# A helical minibinder against a bacterial polyketide cyclase family protein

The binder covered a target helix bearing hydrophobic side chains and arginines, the glycine-rich loop leading into it, and a neighbouring loop and strand. The target was a bacterial protein of the polyketide cyclase/dehydrase and lipid transport family. All structures and outcomes here were computed, and none was tested experimentally.

Target sequence: MRRDRKLTIEVSRVAGCDPEAVMDLVRDPATWPRWQPEIVSTDGPAPLEEGDDVYGHASMLGFRVEGHSKTVAVRDDTYEEDVVVGVRMRIVYEVARDDEGRTVVTRRLSALLPGGIAGRVLSFFLKRRLTRMQNGVVEELVRQADGRARPSRRR

Starting binder: MSLRDYIEMVKELIREARELLRLLRNNEDAAFRRAHRRKQREFISFAQRFLAAYSHQDEGDEDEILELKFLMDELFDLMDEVHEEMKRR

Predicted starting complex, target first:
């Protein structure tokens, strides 16, 4: 009986801007290469709405890889996409104010890996590599949003 | 193909990744592009065959599984280095 492996990684960071400033970058695929260093190019509408597609190219480990993203959900504080770039992934951004009024940006990645020995081998090295990459992505997203936005205000 | 066979394939991919890095550092751009395309095709072939053979197989020699894990990690470290070297050009 086949058992697929699910790899889930969640990272968070506080931003010094309003949630809207972060969401503006997340929903604009033209900005993605600036805060996702593996992304070389994107082609898609802005702002992204549910059902929209983004096509693109990534350069990972010396390989050029074509990718596709479908926007699954968009809310004031949430952006959710299904991504295929060799592996199927669900990526969710949650951008909201905490009880102290700080903007908190959370990125959650869920990847479906194969089962069996193949999945054991893949999960061994992917978790560490993807976690490092996700931390860098969220850090840069926040830096870009803070650098382009007015100081945060309370909602 | 056995786990030992896949281990030997990854060892060869590692040797090829080291050669890619050497070619980049020596500015042998045409040779690099040819070797890079060849290695990319070989890696894809390896990945497809390995996934087909072992995505539904839970049993295997634990020492060989561990060896493969570390070899794959080494391969990706080398490819990270190749990628970084490409960006400097």
């Amino acid at each position: 009986m086949r058992r697929d492996r699910k790899l889930t990684i969640e990272v968070s960071r506080v931003a010094g801007c309003d949630p809207e400033a972060v969401m503006d970058l997340v929903r604009d695929p033209a900005t993605w290469p600036r805060w996702q260093p593996e992304i070389v190019s994107t082609d898609g509408p802005a702002p992204l709405e549910e059902g929209d597609d983004v096509y693109g190219h990534a350069s990972m480990l010396g390989f050029r890889v074509e990718g596709h993203s479908k926007t699954v959900a968009v809310r004031d504080d949430t952006y959710e996409e299904d991504v295929v770039v060799g592996v199927r992934m669900r990526i969710v951004y949650e951008v909201a104010r905490d009880d102290e009024g700080r903007t908190v940006v959370t990125r959650r990645l869920s990847a479906l890996l194969p089962g069996g020995i193949a999945g054991r081998v893949l999960s061994f090295f992917l978790k560490r590599r993807l976690t490092r990459m996700q931390n860098g992505v969220v850090e840069e997203l926040v830096r870009q949003a803070d650098g382009r936005a007015r100081p945060s205000r309370r909602r | 193909m056995s786990l030992r066979d896949y281990i030997e394939m990854v060892k060869e991919l590692i040797r090829e990744a080291r050669e890619l890095l050497r070619l980049l550092r020596n500015n042998e751009d045409a040779a690099f592009r040819r070797a890079h395309r060849r290695k990319q095709r070989e890696f894809i072939s390896f990945a497809q065959r390995f996934l087909a053979a072992y995505s539904h197989q839970d049993e295997g020699d634990e020492d060989e599984i561990l060896e493969l894990k570390f070899l794959m990690d080494e391969l990706f470290d080398l490819m990270d280095e190749v990628h970084e070297e490409m960006k400097r050009r």

The binder had three helices and 89 residues. Every replacement below was made in the binder, and the starting sequence served as the initial running best.

## The target helix and its flanking loops

The predicted binding outlook for Q57R+F70R+M72E was strongly negative. The variant could not be placed reliably on the target. Binder F70 had rested against target F124, and binder M72 against target V121 and F125, so charges on this greasy surface were a plausible cause.

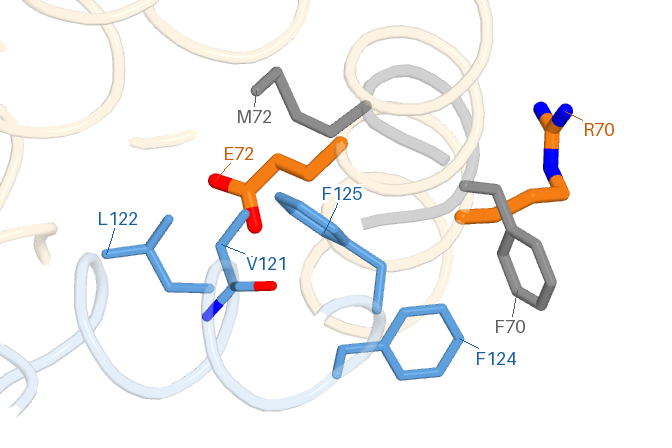
M72E and F70R overlaid on the earlier pose near target V121, F124 and F125, with old side chains gray, new ones orange and target residues blue. These views use one predicted model apiece and draw its polar contacts as dashes; a bond that most other predictions lack is treated as absent in the text.

S55G+Q57R+H83Q yielded a binder predicted to grip about as firmly as the running best. Binder G55 gained a backbone hydrogen bond to target G115, Q83 gained one to the backbone of target G62, and R57 kept its backbone bond to target I117. Binder Y54 lost its packing against target A118, perhaps offsetting the gains.

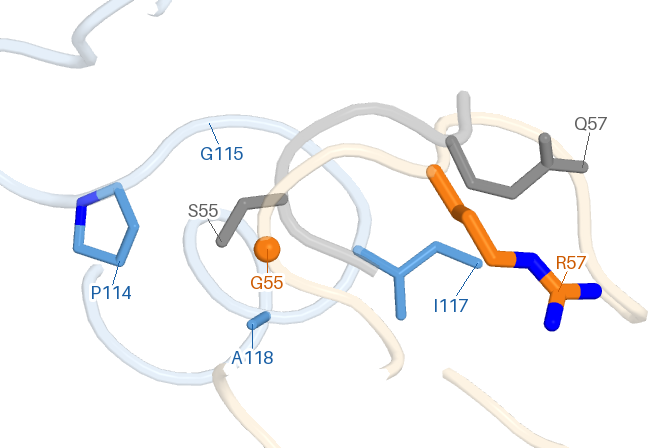
S55G and Q57R near target P114, G115, I117 and A118.

Against the target, L3F+F43A+F76Y was predicted to perform on par with the running best. Binder F3 still met target I117, while the small A43 only grazed target F63. Binder Y76 held target L61 and F125 but no longer R129. Keeping an aromatic ring there may have preserved what mattered.

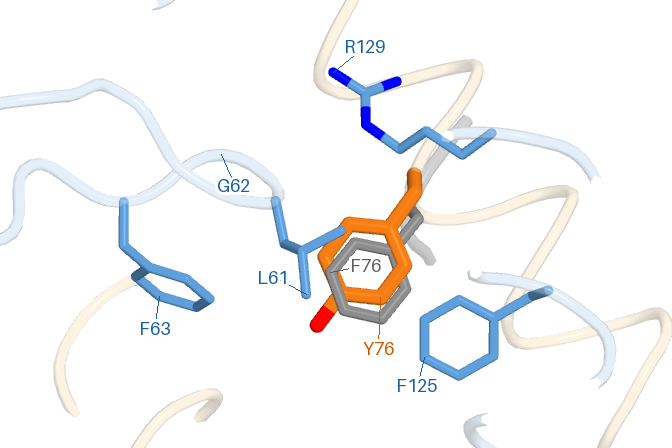
F76Y near target L61, F63, F125 and R129.

Q40R+S55G+Q57R had little effect on predicted binding. Binder R40 lay against target F63 as the glutamine had. Binder G55 again bonded to target G115, and binder Y54 again lost its packing with target A118.

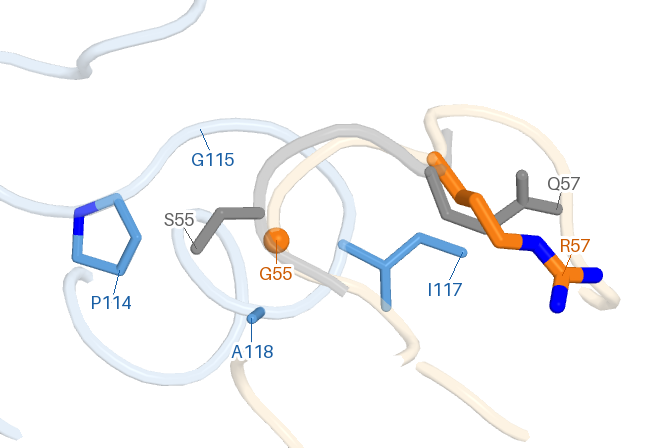
S55G and Q57R beside target G115, I117 and A118.

Carrying H36L+G60M+D80E, the modelled complex appeared less stable than the running best. Binder L36 brushed target G62, E80 kept the salt bridge to target R129, and D77 gained one to target R132. Binder M60 settled against target I117, but binder L3 lost that contact and M72 lost target V121. The disturbed hydrophobic packing may have outweighed the additions.

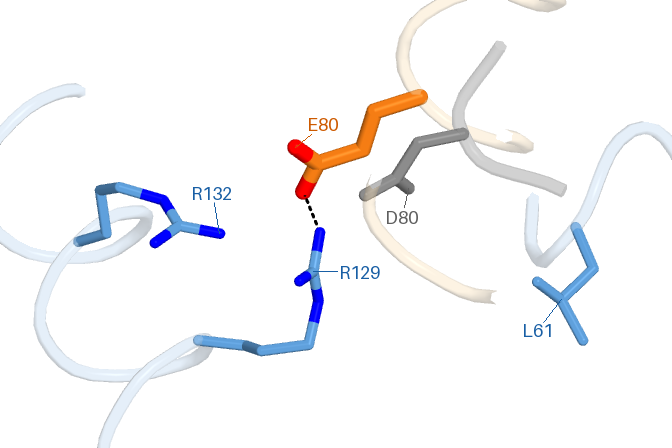
D80E near target L61, R129 and R132.

## Around the entrance to the target helix

For L51P+Q57I+D58F, the predicted binding outlook was strongly negative, with no dependable binding arrangement. Binder L51 had contacted target P114, Q57 had bonded to the backbone of target I117, and D58 had only skimmed the surface. Proline inside the binder's second helix may have distorted it.

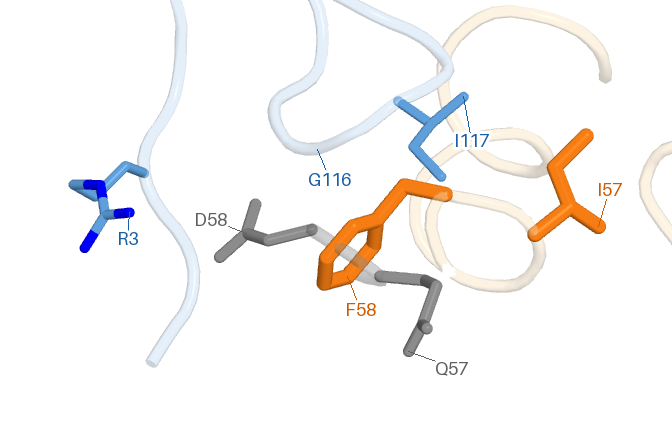
D58F and Q57I overlaid on the earlier pose near target R3, G116 and I117.

S55N+K69H+D77Q yielded a binder expected to grip far less firmly than the running best, and its placement was uncertain. Binder S55 had lain lightly against the target's glycine-rich loop. Binder K69, despite its like charge, had stretched along target R120, V121 and F124, while D77 had paired with target R129. Losing either the long side chain or the acid could have hurt.

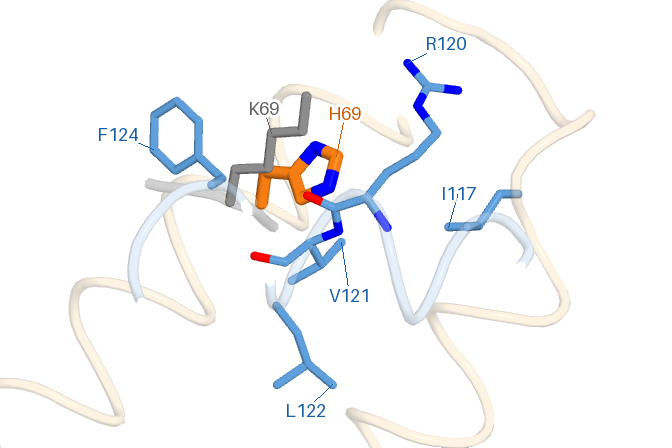
K69H overlaid on the earlier pose near target R120, V121 and F124.

Y54N+K69L+M79F was predicted to perform much worse than the running best. Binder N54 stayed with target A118 but lost both the packing and the backbone bond that tyrosine had made with target I117. Binder L69 removed the like-charge pairing with target R120, and F79 reached target F63. These apparent gains may not have made up for the loosened hold on target I117.

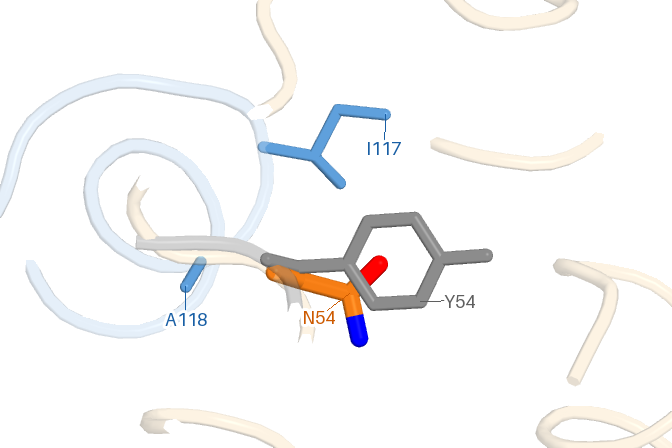
Y54N beside target I117 and A118.

S55L+E62W+D80L sharply weakened predicted binding and left no trustworthy pose. Binder E62 and D80 had formed salt bridges with target R120 and R129, which neither new side chain could supply. Leucine at binder position 55 may also have crowded the target loop.

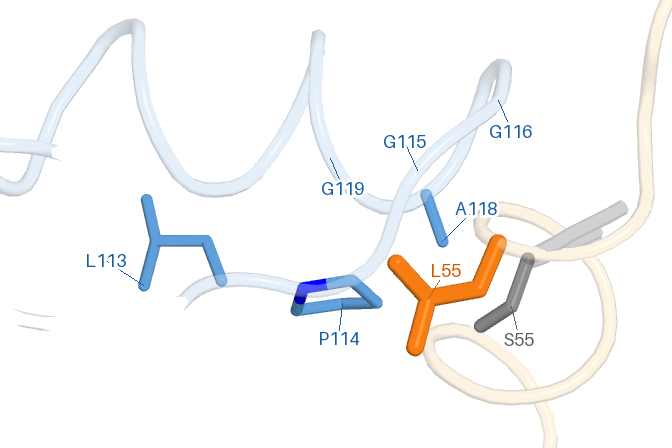
S55L overlaid on the earlier pose near target P114, G115, G116 and A118.

With Q40L+S55H+Q57K, the modelled complex appeared far less stable than the running best, and its geometry was unresolved. Binder Q40 had touched target F63, while S55 and Q57 had faced the start of the target helix. Arginine had been tolerated at binder positions 40 and 57, so suspicion fell on the bulky H55, though it was not tested alone.

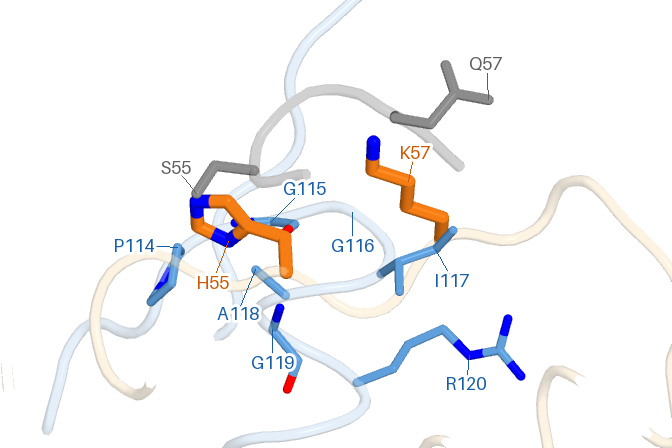
S55H and Q57K overlaid on the earlier pose near target G115, G116, I117 and A118.

The predicted binding outlook for H36L+Y54I+E62D was strongly negative. Binder L36 stayed clear of the target, and D62 kept the salt bridge to target R120. Binder I54 still touched target I117 and A118 but lost both backbone hydrogen bonds, and binder F50 and M72 lost hydrophobic contacts with the target helix. Branching close to the backbone may have made isoleucine a poor fit.

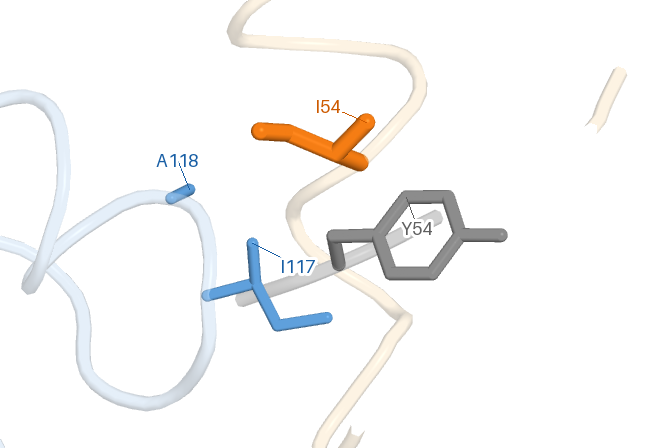
Y54I beside target I117 and A118.

## The target's arginines and the L61–F63 patch

Q40S+F76H+D80A yielded a binder predicted to grip far less firmly than the running best, with no credible docking. Binder Q40 had covered target F63, F76 had spanned target L61, F125 and R129, and D80 had paired with that arginine. The design probably gave up both hydrophobic cover and charge complementarity.

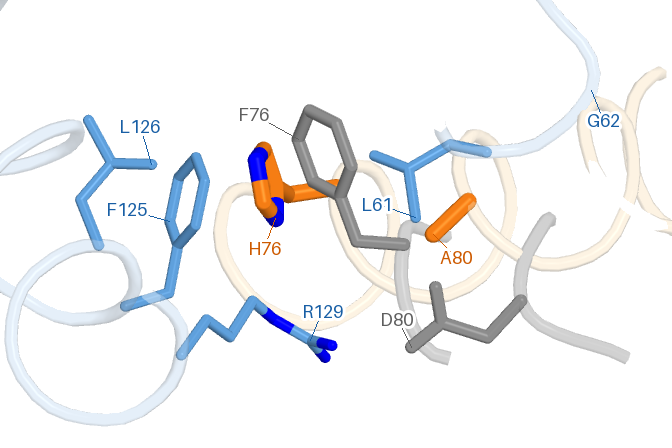
F76H and D80A overlaid on the earlier pose near target L61, F125 and R129.

Against the target, Q57R+D80E+H83Q was predicted to perform better than the running best, and it took over that role. The longer binder E80 bridged both target R129 and R132. Binder Q83 hydrogen-bonded to target S59 and the G62 backbone, where histidine had made only glancing contact, and R57 kept the backbone bond to target I117. Each replacement had appeared earlier without a gain, so the benefit seemed to depend on the combination.

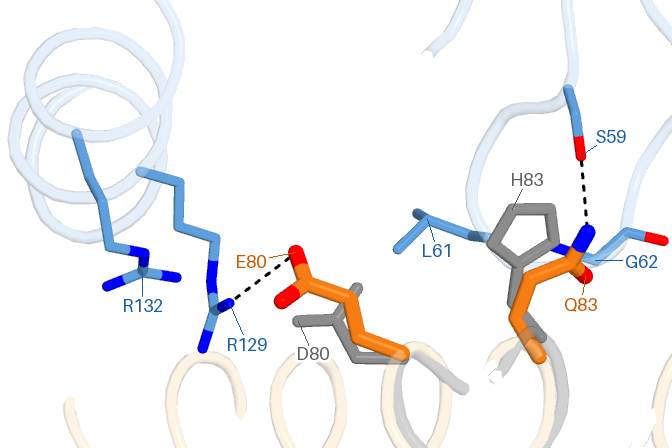
D80E and H83Q near target S59, G62, R129 and R132.

I44F+H56P+D77G greatly weakened predicted binding relative to the new running best, and no reliable pose emerged. Binder I44 had contacted target F63, and D77 had paired with target R129, whereas H56 had no lasting partner. Glycine removed a salt bridge and may also have loosened the binder's third helix.

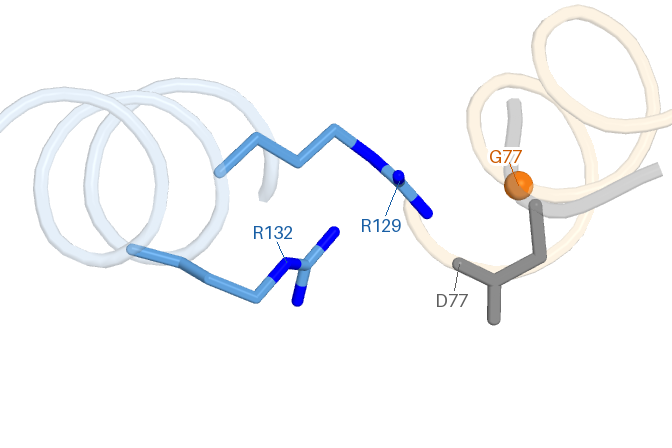
D77G overlaid on the earlier pose near target R129 and R132.

Carrying I44F+R49Q+H56P, the modelled complex appeared much less stable than the running best, again without a clear placement. Binder R49 had not consistently touched the target, and D77 was intact this time. That pointed toward crowding of target F63 by binder F44, or a binder loop stiffened by P56.

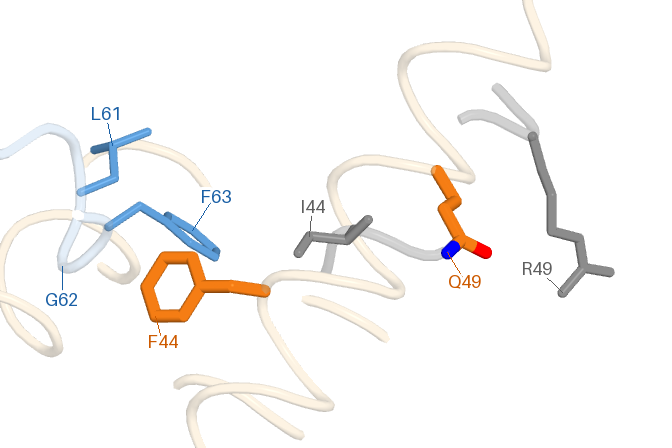
I44F and R49Q overlaid on the earlier pose near target L61, G62 and F63.

## The binder loop and the target's N-terminal region

For Q40A+H56P+D58E, the predicted binding outlook was strongly negative, and the pose was indeterminate. Binder Q40 had bonded to the backbone of target G62 and leaned on F63, both beyond alanine's likely reach. Binder D58 had made only faint contacts. Proline at binder position 56 recurred here and may have bent the loop between the bonding residues 54 and 57.

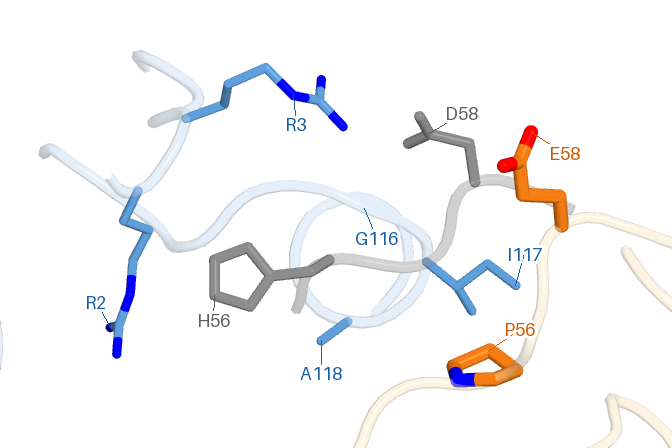
D58E and H56P overlaid on the earlier pose near target R2, G116 and I117.

L20N+Y54M+H56D yielded a binder predicted to grip more firmly than the running best, and it was carried forward. Binder D56 formed a new salt bridge with target R2. The unbranched M54 kept tyrosine's packing and both backbone bonds with target I117 and A118, while N20 lay away from the interface. The new charge pair was a plausible source of the gain, though no design isolated it.

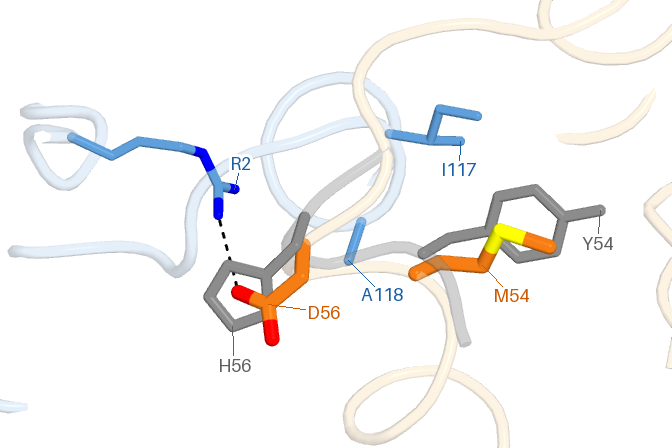
Y54M and H56D near target R2, I117 and A118.

## The whole interface

The best design overall carried L20N+Y54M+H56D+Q57R+D80E+H83Q. It was predicted to bind far better than the start, with a confidently modelled interface.

Final binder: MSLRDYIEMVKELIREARENLRLLRNNEDAAFRRAHRRKQREFISFAQRFLAAMSDRDEGDEDEILELKFLMDELFDLMEEVQEEMKRR

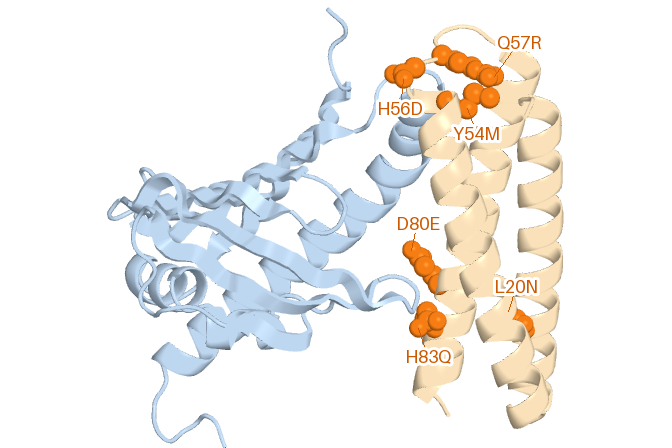
The final complex, with the target pale blue, the binder pale orange and side chains that differ from the start as orange spheres.

Because replacements came in groups, the lessons for single positions remained inferences. The predictions favored hydrophobic cover over target I117, A118, V121, F124 and F125, supplied by binder F50, M54, I65, L68, F70, M72 and an aromatic residue at 76. They also favored backbone hydrogen bonds from binder 54 and 57 to the start of the target helix, with methionine or tyrosine at 54 and a small residue at 55.

Around that core, the favored binder placed acids opposite the target's arginines: D56 at R2, E62 at R120, D73 and D77 at R128 and R129, and E80 at R129 and R132. Binder Q40, I44 and Q83 covered the target's L61–F63 patch.

The predictions argued against charges at binder 70 and 72, prolines at 51 or 56, asparagine or isoleucine at 54, bulk at 55, and removing the acids that faced the target helix.